Researcher: The target is an adhesin domain-containing protein from the Cyanobacteriota/Melainabacteria group: MQISRINSYSTPIIANKNTTKIARIDNNKIKADTVQFSGSNAKTEKVENTEGSFANQKFNVSCSTTLTKRTLKGAVGDTNFSICNNGKFLKSNTLTGNVNGKDINLTIKESIFSKKIVGDIGGEPVDLKASESWGGYNIKGKFKDKDINVKLDSKFVGYKLSSDNMSLRIKNKKLFGNDIKVEGTYNEDPELIPLLLDAVYNLQEEEMIMALVIA

The starting minibinder is: ESDLEARATLNYLRMFLTDQLRKEQASANANQDLIDVIKDIIAAAEDTLASGRYAESPVIVELDPEKDEARVYSGGVLLVIDEDDKLSFEDLN

The predicted pose of the binder on its target:
């Protein structure tokens, strides 16, 4: 039986001025949907919307999560995307969707210390390996015949994405939230954006699950 | 729910500080005062996690999204975790 590893354990963090309690990030919710997460089970869909900037480009994204799926829909500048991670946290799962009119068709297969990400975007091959490292992942391989080497680092507050052509700081508004702001420079292929965003949201969800289940 | 958030926050802090402690102890120029502060906070977090009495937690974590910092208050000490995971601390009394 598959065990849930979704954002269903994320609850709204209500920040207040009480200094005698554990500090909580107020989720001043950009948008609320009909789905409310409250320690609920697999039946609850949680949707969070973000508007802002992504490396000086206009940015919006809707993050919808269930027990087994994460769907990101949005835009960074002129790059429009949707990406659905179906079977998140399973040993084998898929990424499907669209980026600027090109179909995303990727399979993720997990091994002991790495994940292989293979398939195509618009018929152009993608063959990447995400290897576990301290506090994150190193993502290396071929993206449409280009070599990429991306480091995803988890910080106590937020994340960093870096490569020869990218230096991004991803800032969360709460410790375990999907509302993010992205600052820095981005000169990688725009079609890489939805994959990188899914990786960040996936790492955050893994960290939240770990924090909830470890005594 | 509040207890669930508190438990997740304390565990996340404990795991992060355990890793930071290992790194500082392995440093050629280890700061013993920082090591002692980190150990005290870990112990306080572990005590709260074991008791389940989160409303009485001596460890308070405050996030400042404007500065990209976490501020951890415990036992009259403030530990600051900056945007690059660099640690600093000060005595509040």
């Amino acid at each position: 039986m598959q065990i849930s590893r979704i954002n269903s354990y994320s609850t709204p963090i209500i920040a207040n001025k009480n200094t005698t309690k554990i500090a909580r990030i107020d989720n001043n919710k950009i948008k609320a949907d009909t789905v409310q997460f409250s320690g609920s089970n697999a039946k609850t869909e949680k949707v969070e919307n973000t508007e802002g900037s992504f490396a000086n480009q206009k940015f919006n994204v809707s993050c919808s999560t269930t027990l087994t799926k994460r769907t990101l829909k949005g835009a960074v500048g002129d790059t429009n995307f949707s990406i659905c991670n179906n079977g998140k946290f399973l040993k084998s799962n898929t990424l499907t969707g669209n980026v600027n009119g090109k179909d995303i068709n990727l399979t993720i297969k997990e091994s002991i210390f790495s994940k292989k990400i293979v398939g195509d975007i618009g018929g152009e091959p993608v063959d990447l390996k995400a290897s576990e490292s301290w506090g994150g992942y190193n993502i290396k391989g071929k993206f449409k015949d280009k070599d990429i080497n991306v480091k995803l680092d988890s910080k106590f507050v937020g994340y960093k994405l870096s490569s020869d052509n990218m230096s991004l700081r991803i800032k969360n508004k709460k410790l375990f939230g999907n509302d993010i702001k992205v600052e820095g420079t981005y000169n990688e292929d725009p079609e890489l954006i939805p994959l990188l965003l899914d990786a960040v949201y996936n790492l955050q969800e893994e960290e939240m699950i770990m924090a909830l289940v470890i005594a | 729910e509040s207890d669930l958030e508190a438990r997740a926050t304390l565990n996340y802090l404990r795991m992060f500080l355990t890793d930071q402690l290992r790194k500082e102890q392995a440093s050629a120029n280890a700061n013993q005062d920082l090591i002692d502060v980190i150990k005290d906070i870990i112990a306080a977090a572990e005590d709260t996690l074991a008791s389940g009495r989160y409303a009485e937690s001596p460890v308070i974590v405050e996030l400042d999204p404007e500065k990209d910092e976490a501020r951890v208050y415990s036992g009259g000490v403030l530990l600051v975790i900056d945007e690059d995971d660099k640690l600093s601390f000060e005595d509040l009394n």

Modeller: Every structure and change in binding here is a computed prediction rather than an experimental observation.

Researcher: The first mutant is Asp19→Ile/Ala70→Val. In the binder, Asp19 on helix 1 has no steady target contact, and Ala70 on strand 2 rests against the target's Phe156. Do these swaps leave binding unchanged?

Modeller: No, predicted binding goes down. Ile19 meets the target's Trp134 and Val70 touches its Phe156 and Val157, but the binder sits differently. The added hydrophobic contacts may come at the expense of the overall fit. The starting sequence remains the working design.

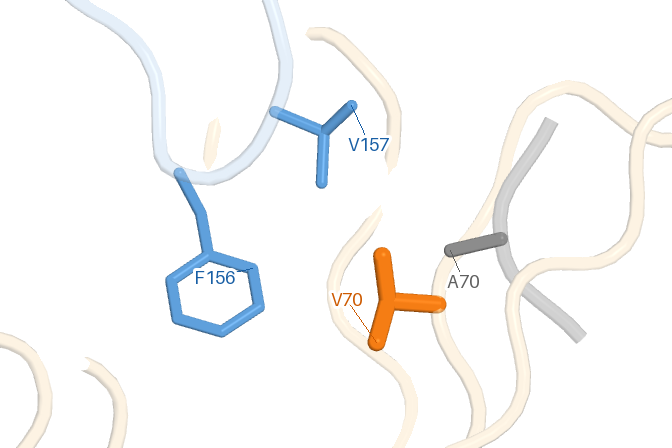
Ala70→Val beside the target's Phe156 and Val157, with the old side chain gray, the new one orange and target residues blue. Here and below, any dashes link polar atoms that lie close in one sampled model; the text follows the consensus of the predictions, so the two can differ.

Researcher: Glu5→Gln/Ile60→Leu changes helix 1 and strand 1 residues that make no lasting target contact. Is this mutant a weaker or stronger partner?

Modeller: Apparently neither, by the prediction. The pose shifts, but neither new residue engages the target, which probably explains the tolerance. The swaps are not kept.

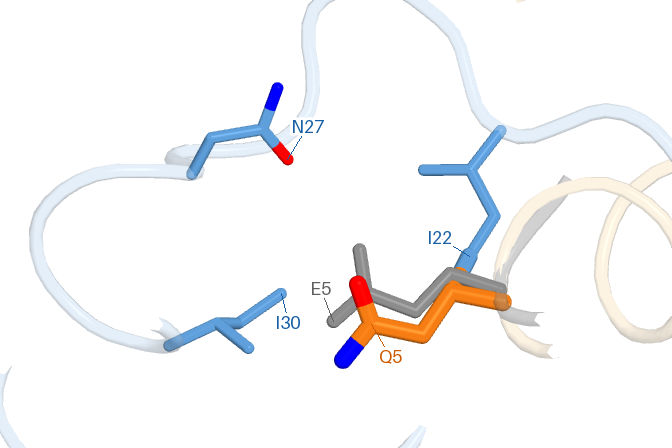
Glu5→Gln with the target's Ile22, Asn27 and Ile30, the old binder overlaid on the new pose.

Researcher: Val59→Trp/Ile60→Gln alters a loop residue and its strand 1 neighbour, both without steady target contacts. Does it bind less or more avidly than the working design?

Modeller: Less avidly, as modelled. Neither replacement finds a partner, while the binder shifts and its Glu83 stops leaning on the target's Arg169. The cost may therefore be indirect.

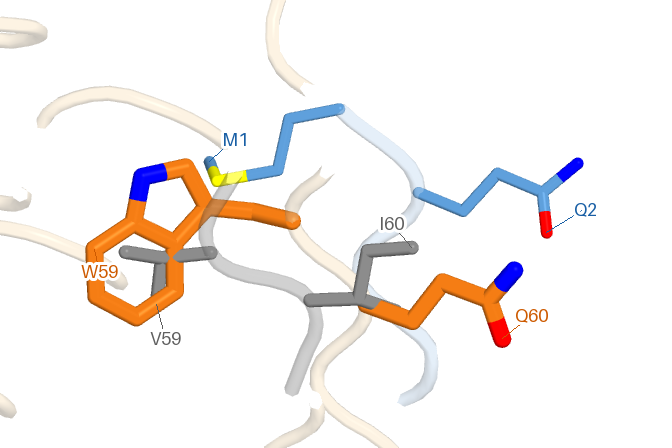
Val59→Trp/Ile60→Gln with the target's Met1 and Gln2, the old binder overlaid on the new pose.

Researcher: On helix 1, Ala8 nestles against the target's Phe176 and Leu212, while Arg14 grazes its Ile214 and Ala215. If the binder carried Ala8→Thr/Arg14→Leu, would binding get stronger?

Modeller: No, it is expected to stay about the same. Thr8 adds the target's Ala211, and Leu14 has no steady partner. Binder Asp19 gains a hydrogen bond to target Trp134, and binder Val61 reaches target Phe156. Extra contacts evidently need not help, and the working design stands.

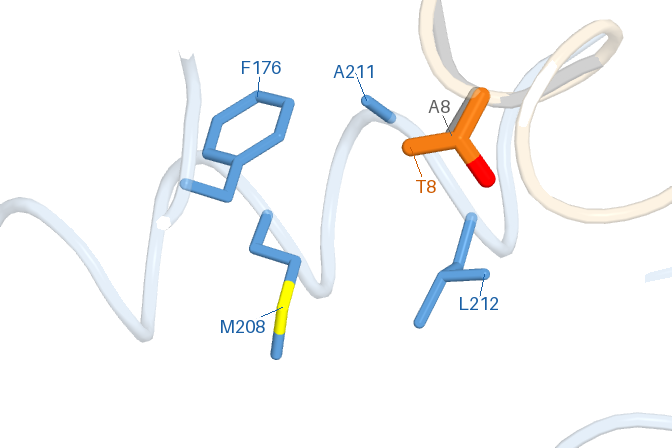
Ala8→Thr among the target's Phe176, Met208, Ala211 and Leu212, with the old binder superimposed.

Researcher: On the same helix, Asn11 hydrogen-bonds to the target backbone at Ala211 and Ile214. Tyr12 does so at Lys155 and lies against the target's Phe156, Leu175 and Phe176. Does Asn11→Trp/Tyr12→Ser leave binding unchanged?

Modeller: No, computed binding falls. Trp11 touches the target's Met210, Ala211 and Ala215, but little Ser12 only skims the surface. The backbone hydrogen bonds vanish, as does binder Asp84's salt bridge to target Lys160. Losing these bonds and the tyrosine's packing plausibly hurts, though the swaps' effects cannot be separated.

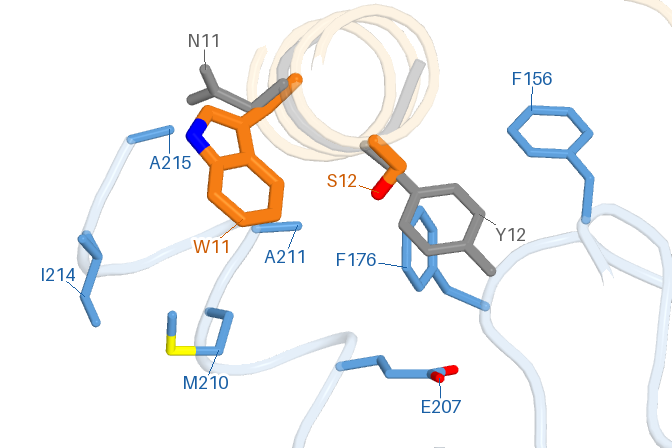
Asn11→Trp/Tyr12→Ser near the target's Phe156, Phe176, Met210, Ala211 and Ile214.

Researcher: Arg7 on helix 1 hydrogen-bonds to the backbone of target Leu212, and Leu63 on strand 1 contacts target Lys174. Is Arg7→Ile/Leu63→Ser a weaker or stronger partner?

Modeller: Neither, the prediction suggests. Both new residues make only glancing contact, while binder Pro65 settles against target Lys173. Either the old contacts matter little or this one compensates. Neither swap carries forward.

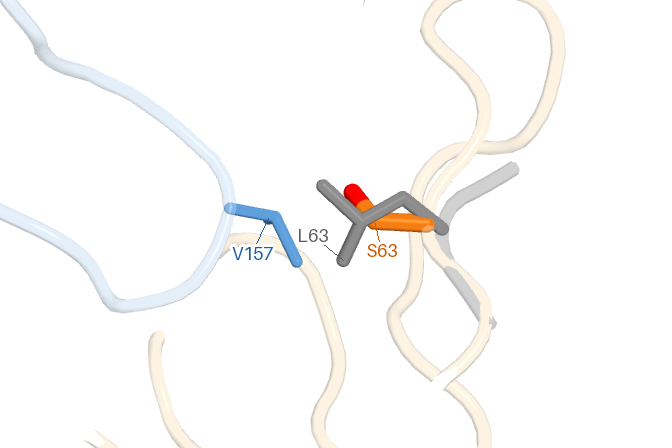
Leu63→Ser near the target's Val157, with the old binder superimposed.

Researcher: Phe16 on helix 1 meets the target's Phe156, while Glu62 on strand 1 has no stable partner. Does Phe16→Leu/Glu62→Asp bind less or more avidly than the working design?

Modeller: Less avidly, by prediction. Leu16 still reaches Phe156, and Asp62 stays unengaged. An aromatic ring may suit the target's ring better than a branched side chain does, but the contacts alone don't settle it.

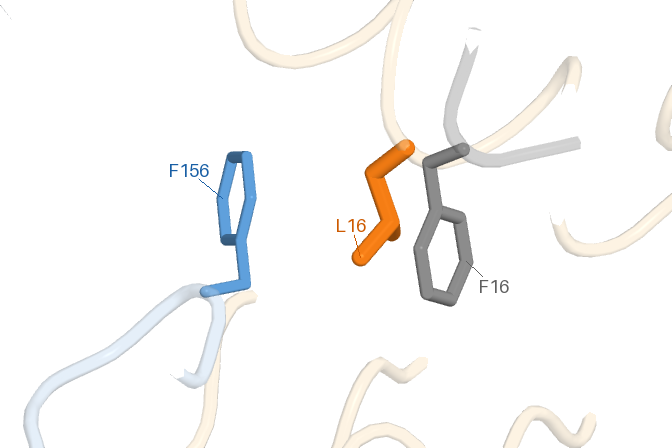
Phe16→Leu beside the target's Phe156.

Researcher: Binder Leu63 leans on target Lys174, and Lys67, in a binder loop, has no steady contact. With Leu63→Tyr/Lys67→Leu, would binding get stronger?

Modeller: Yes, it is predicted to get stronger. The binder takes a different pose, with Tyr63 against the target's Val157, Asn172 and Lys173, and Leu67 still free. The broad ring probably covers this patch better than leucine, although the gain belongs to the pair. This becomes the working design.

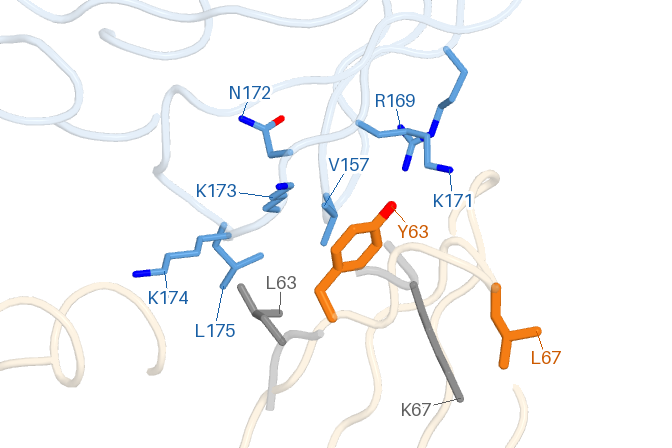
Leu63→Tyr/Lys67→Leu with the target's Val157, Arg169 and Lys171 through Leu175.

Researcher: Now Asp68 on strand 2 forms a salt bridge with target Arg169 and touches target Lys171. Asp85 on strand 4 contacts the target's Lys155 and hydrogen-bonds to its Phe156 backbone. Does Asp68→Ile/Asp85→Gln leave binding unchanged?

Modeller: No, predicted binding drops sharply, and the pose changes. Gln85 keeps the aspartate's contacts, while Ile68 lies against the target's Val157 and Lys171 without a salt bridge. Removing two negative charges likely suits this lysine- and arginine-rich surface poorly.

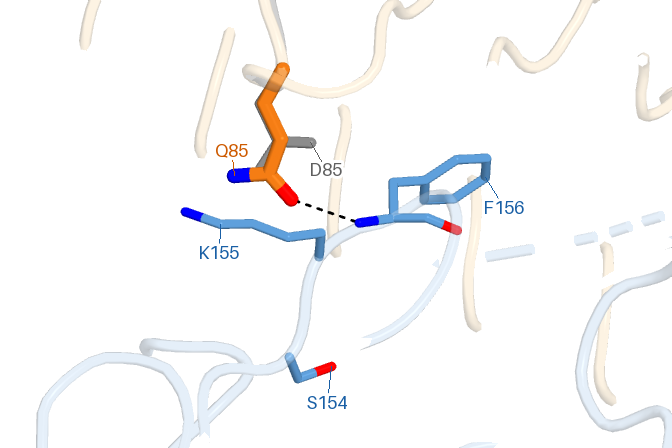
Asp85→Gln beside the target's Ser154, Lys155 and Phe156, with the old binder superimposed.

Researcher: On helix 1, Arg7 still bonds to the backbone of target Leu212, and Met15 currently has no steady partner. Is Arg7→Leu/Met15→Leu a weaker or stronger binder?

Modeller: Apparently neither, as computed. Leu7 merely brushes Leu212, Leu15 stays free, and binder Asn11 loses its bond to target Ile214. Arg7's hydrogen bond again looks dispensable. The working design is unchanged.

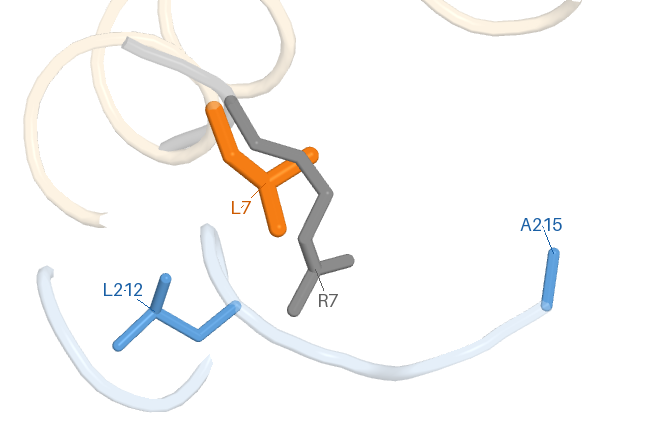
Arg7→Leu near the target's Leu212 and Ala215.

Researcher: Binder Tyr12 now hydrogen-bonds to the target backbone at Lys155 and Phe156, lying among the target's Phe156, Leu175 and Phe176. Val61 on strand 1 also touches Phe156. Does Tyr12→Lys/Val61→Trp bind less or more avidly?

Modeller: More avidly, the prediction says. Lys12 keeps those hydrophobic neighbours and the Phe156 bond, and adds a salt bridge to target Glu207. Trp61 covers the target's Val157 and Leu175, and binder Tyr63 gains target Lys171. Lysine's long hydrocarbon stem may replace the ring's packing while tryptophan buries more surface; either swap could drive the gain. Both join the working design.

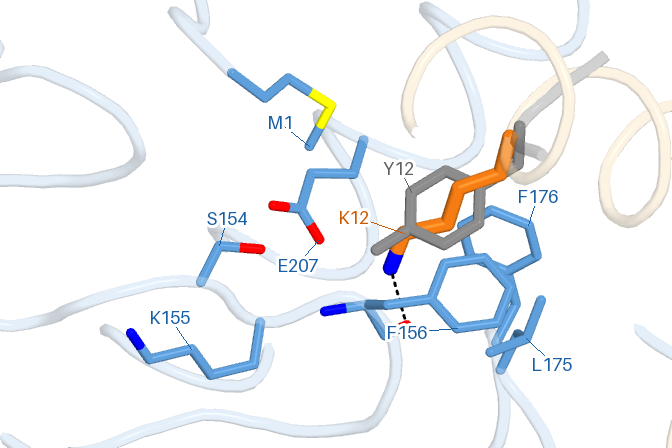
Tyr12→Lys among the target's Lys155, Phe156, Leu175, Phe176 and Glu207.

Researcher: On helix 1, Asn11 bonds to the target backbone at Ala211 and Ile214, and Leu13 touches target Phe156. If the binder carried Asn11→Tyr/Leu13→Phe, would binding strengthen?

Modeller: No, it is expected to weaken greatly instead. Tyr11 lies on the target's Met210, Ala211 and Ile214 without those bonds, while Phe13 retains Phe156. Binder Lys12 loses its backbone bond, and binder Ala8 and Tyr63 each lose a contact. The larger rings may dislodge the helix, and new bonds to target Lys155 apparently cannot compensate.

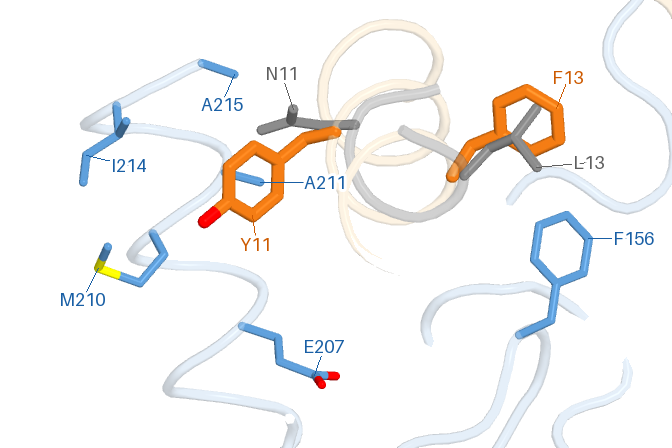
Asn11→Tyr/Leu13→Phe near the target's Phe156, Met210, Ala211 and Ile214, with the old binder superimposed.

Researcher: Arg14 on helix 1 grazes target Ile214, and Glu83, in a binder loop, skims the target's Lys155, Lys160 and Arg169. Does Arg14→Lys/Glu83→Tyr leave binding unchanged?

Modeller: No, modelled binding goes down. Lys14 has no lasting contact, and Tyr83 rests on Lys160. Binder Met15 gains target Ile214, and binder Asp84 pairs with Lys155, but losing an acid near three positive residues may outweigh these additions.

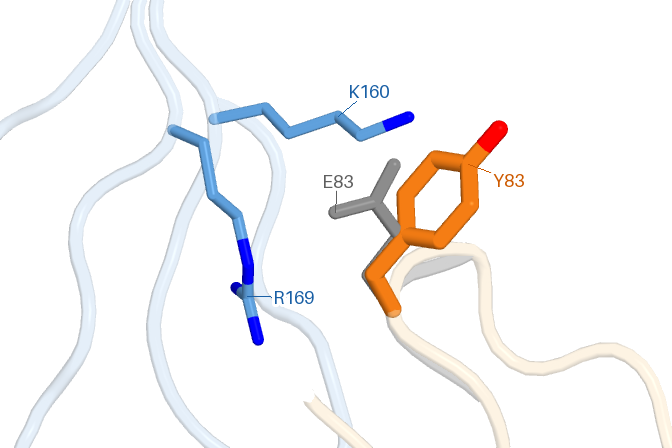
Glu83→Tyr beside the target's Lys160 and Arg169, with the old binder superimposed.

Researcher: Binder Ala8 sits against the target's Phe176 and Leu212, and binder Asn11 holds its two backbone bonds. Is Ala8→Val/Asn11→Trp a weaker or stronger partner?

Modeller: Neither, it appears from the prediction. In a different pose, Val8 meets the target's Met208 and Ala211, and Trp11 spreads over its Glu207, Met210 and Ala211. Fresh packing along that target helix may offset the missing bonds. The pair is not adopted.

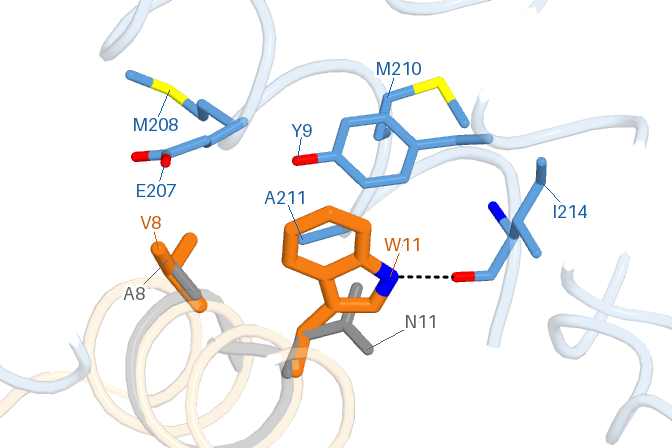
Ala8→Val/Asn11→Trp near the target's Glu207, Met208, Met210 and Ala211, with the old binder superimposed.

Researcher: Asn11→Lys/Glu83→Asp replaces that backbone-bonding asparagine and shortens the loop acid that skims the target's positive patch. Does it bind less or more avidly than the working design?

Modeller: Far less avidly, as predicted. Lys11 keeps the bond to target Ile214 and touches target Ala215, but loses the Ala211 bond. Asp83 gains a backbone hydrogen bond to target Arg169 and a salt bridge with target Lys171, while binder Ala8 and Tyr63 each lose a contact. New charge pairs seemingly cannot make up for a less well seated helix.

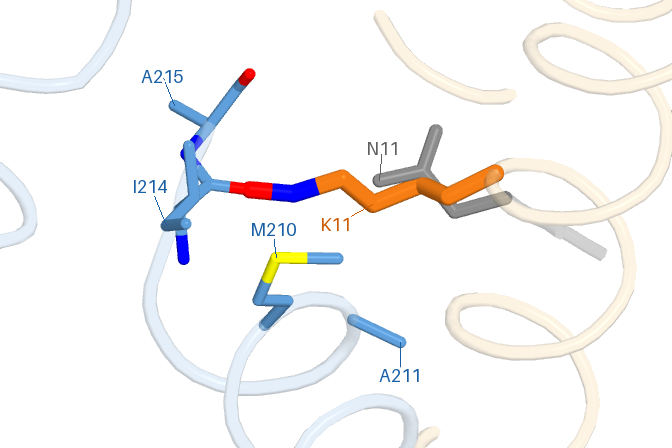
Asn11→Lys beside the target's Met210, Ala211, Ile214 and Ala215.

Researcher: Binder Asn11 bonds to the target's Ala211 and Ile214, while binder Asp68 pairs with its Arg169 and touches its Lys171. With Asn11→Tyr/Asp68→Glu, would binding get stronger?

Modeller: No, computed binding weakens severely. Tyr11 touches the target's Ala211, Ile214 and Ala215 without hydrogen bonds. The longer Glu68 switches its salt bridge to Lys171 and approaches the target's negative Glu183, and binder Pro65 loses its backbone bond to Lys171. Lost bonds and charge repulsion could both contribute.

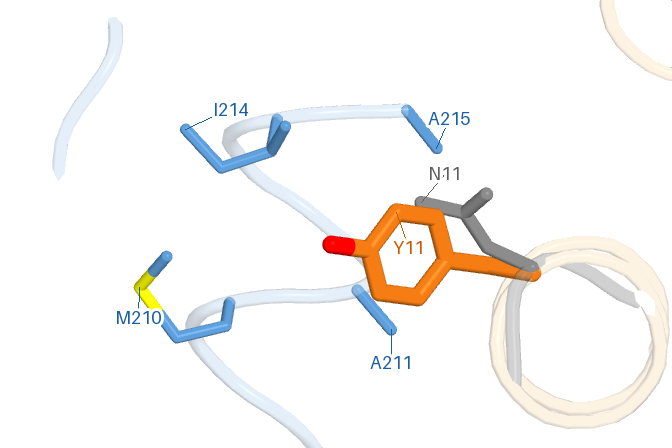
Asn11→Tyr beside the target's Met210, Ala211, Ile214 and Ala215, with the old binder superimposed.

Researcher: Which design comes out best overall?

Modeller: The one carrying Tyr12→Lys/Val61→Trp/Leu63→Tyr/Lys67→Leu, which has a confidently modelled interface and is predicted to bind far better than the start: ESDLEARATLNKLRMFLTDQLRKEQASANANQDLIDVIKDIIAAAEDTLASGRYAESPVIWEYDPELDEARVYSGGVLLVIDEDDKLSFEDLN

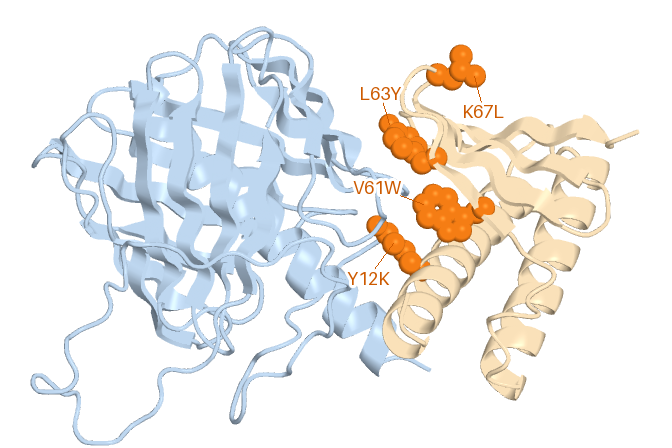
The final complex, with the target pale blue, the binder pale orange and side chains that differ from the start as orange spheres.

Researcher: What does this target want from a binder?

Modeller: The predictions favor hydrophobic cover for the target's Phe156, supplied by binder Leu13, Phe16, Ala70 and Ile81, and aromatics at binder positions 61 and 63 over target Val157. At binder position 12 they favor a long side chain with a polar tip: lysine lies against the target's Phe156, Leu175 and Phe176 while reaching its Glu207. The binder's Asn11 ties helix 1 to the target backbone, and its Asp68, Asp84 and Asp85 face the target's positive Arg169, Lys160 and Lys155.

They disfavor stripping acids from that face, lengthening Asp68, or putting serine at 12 or leucine at 16. Replacing Asn11 accompanies weaker predicted binding in every case except tryptophan with Val8, which only breaks even in another pose. Binder positions 5 and 7 look tolerant. Since every swap comes paired, each single-position preference remains an inference.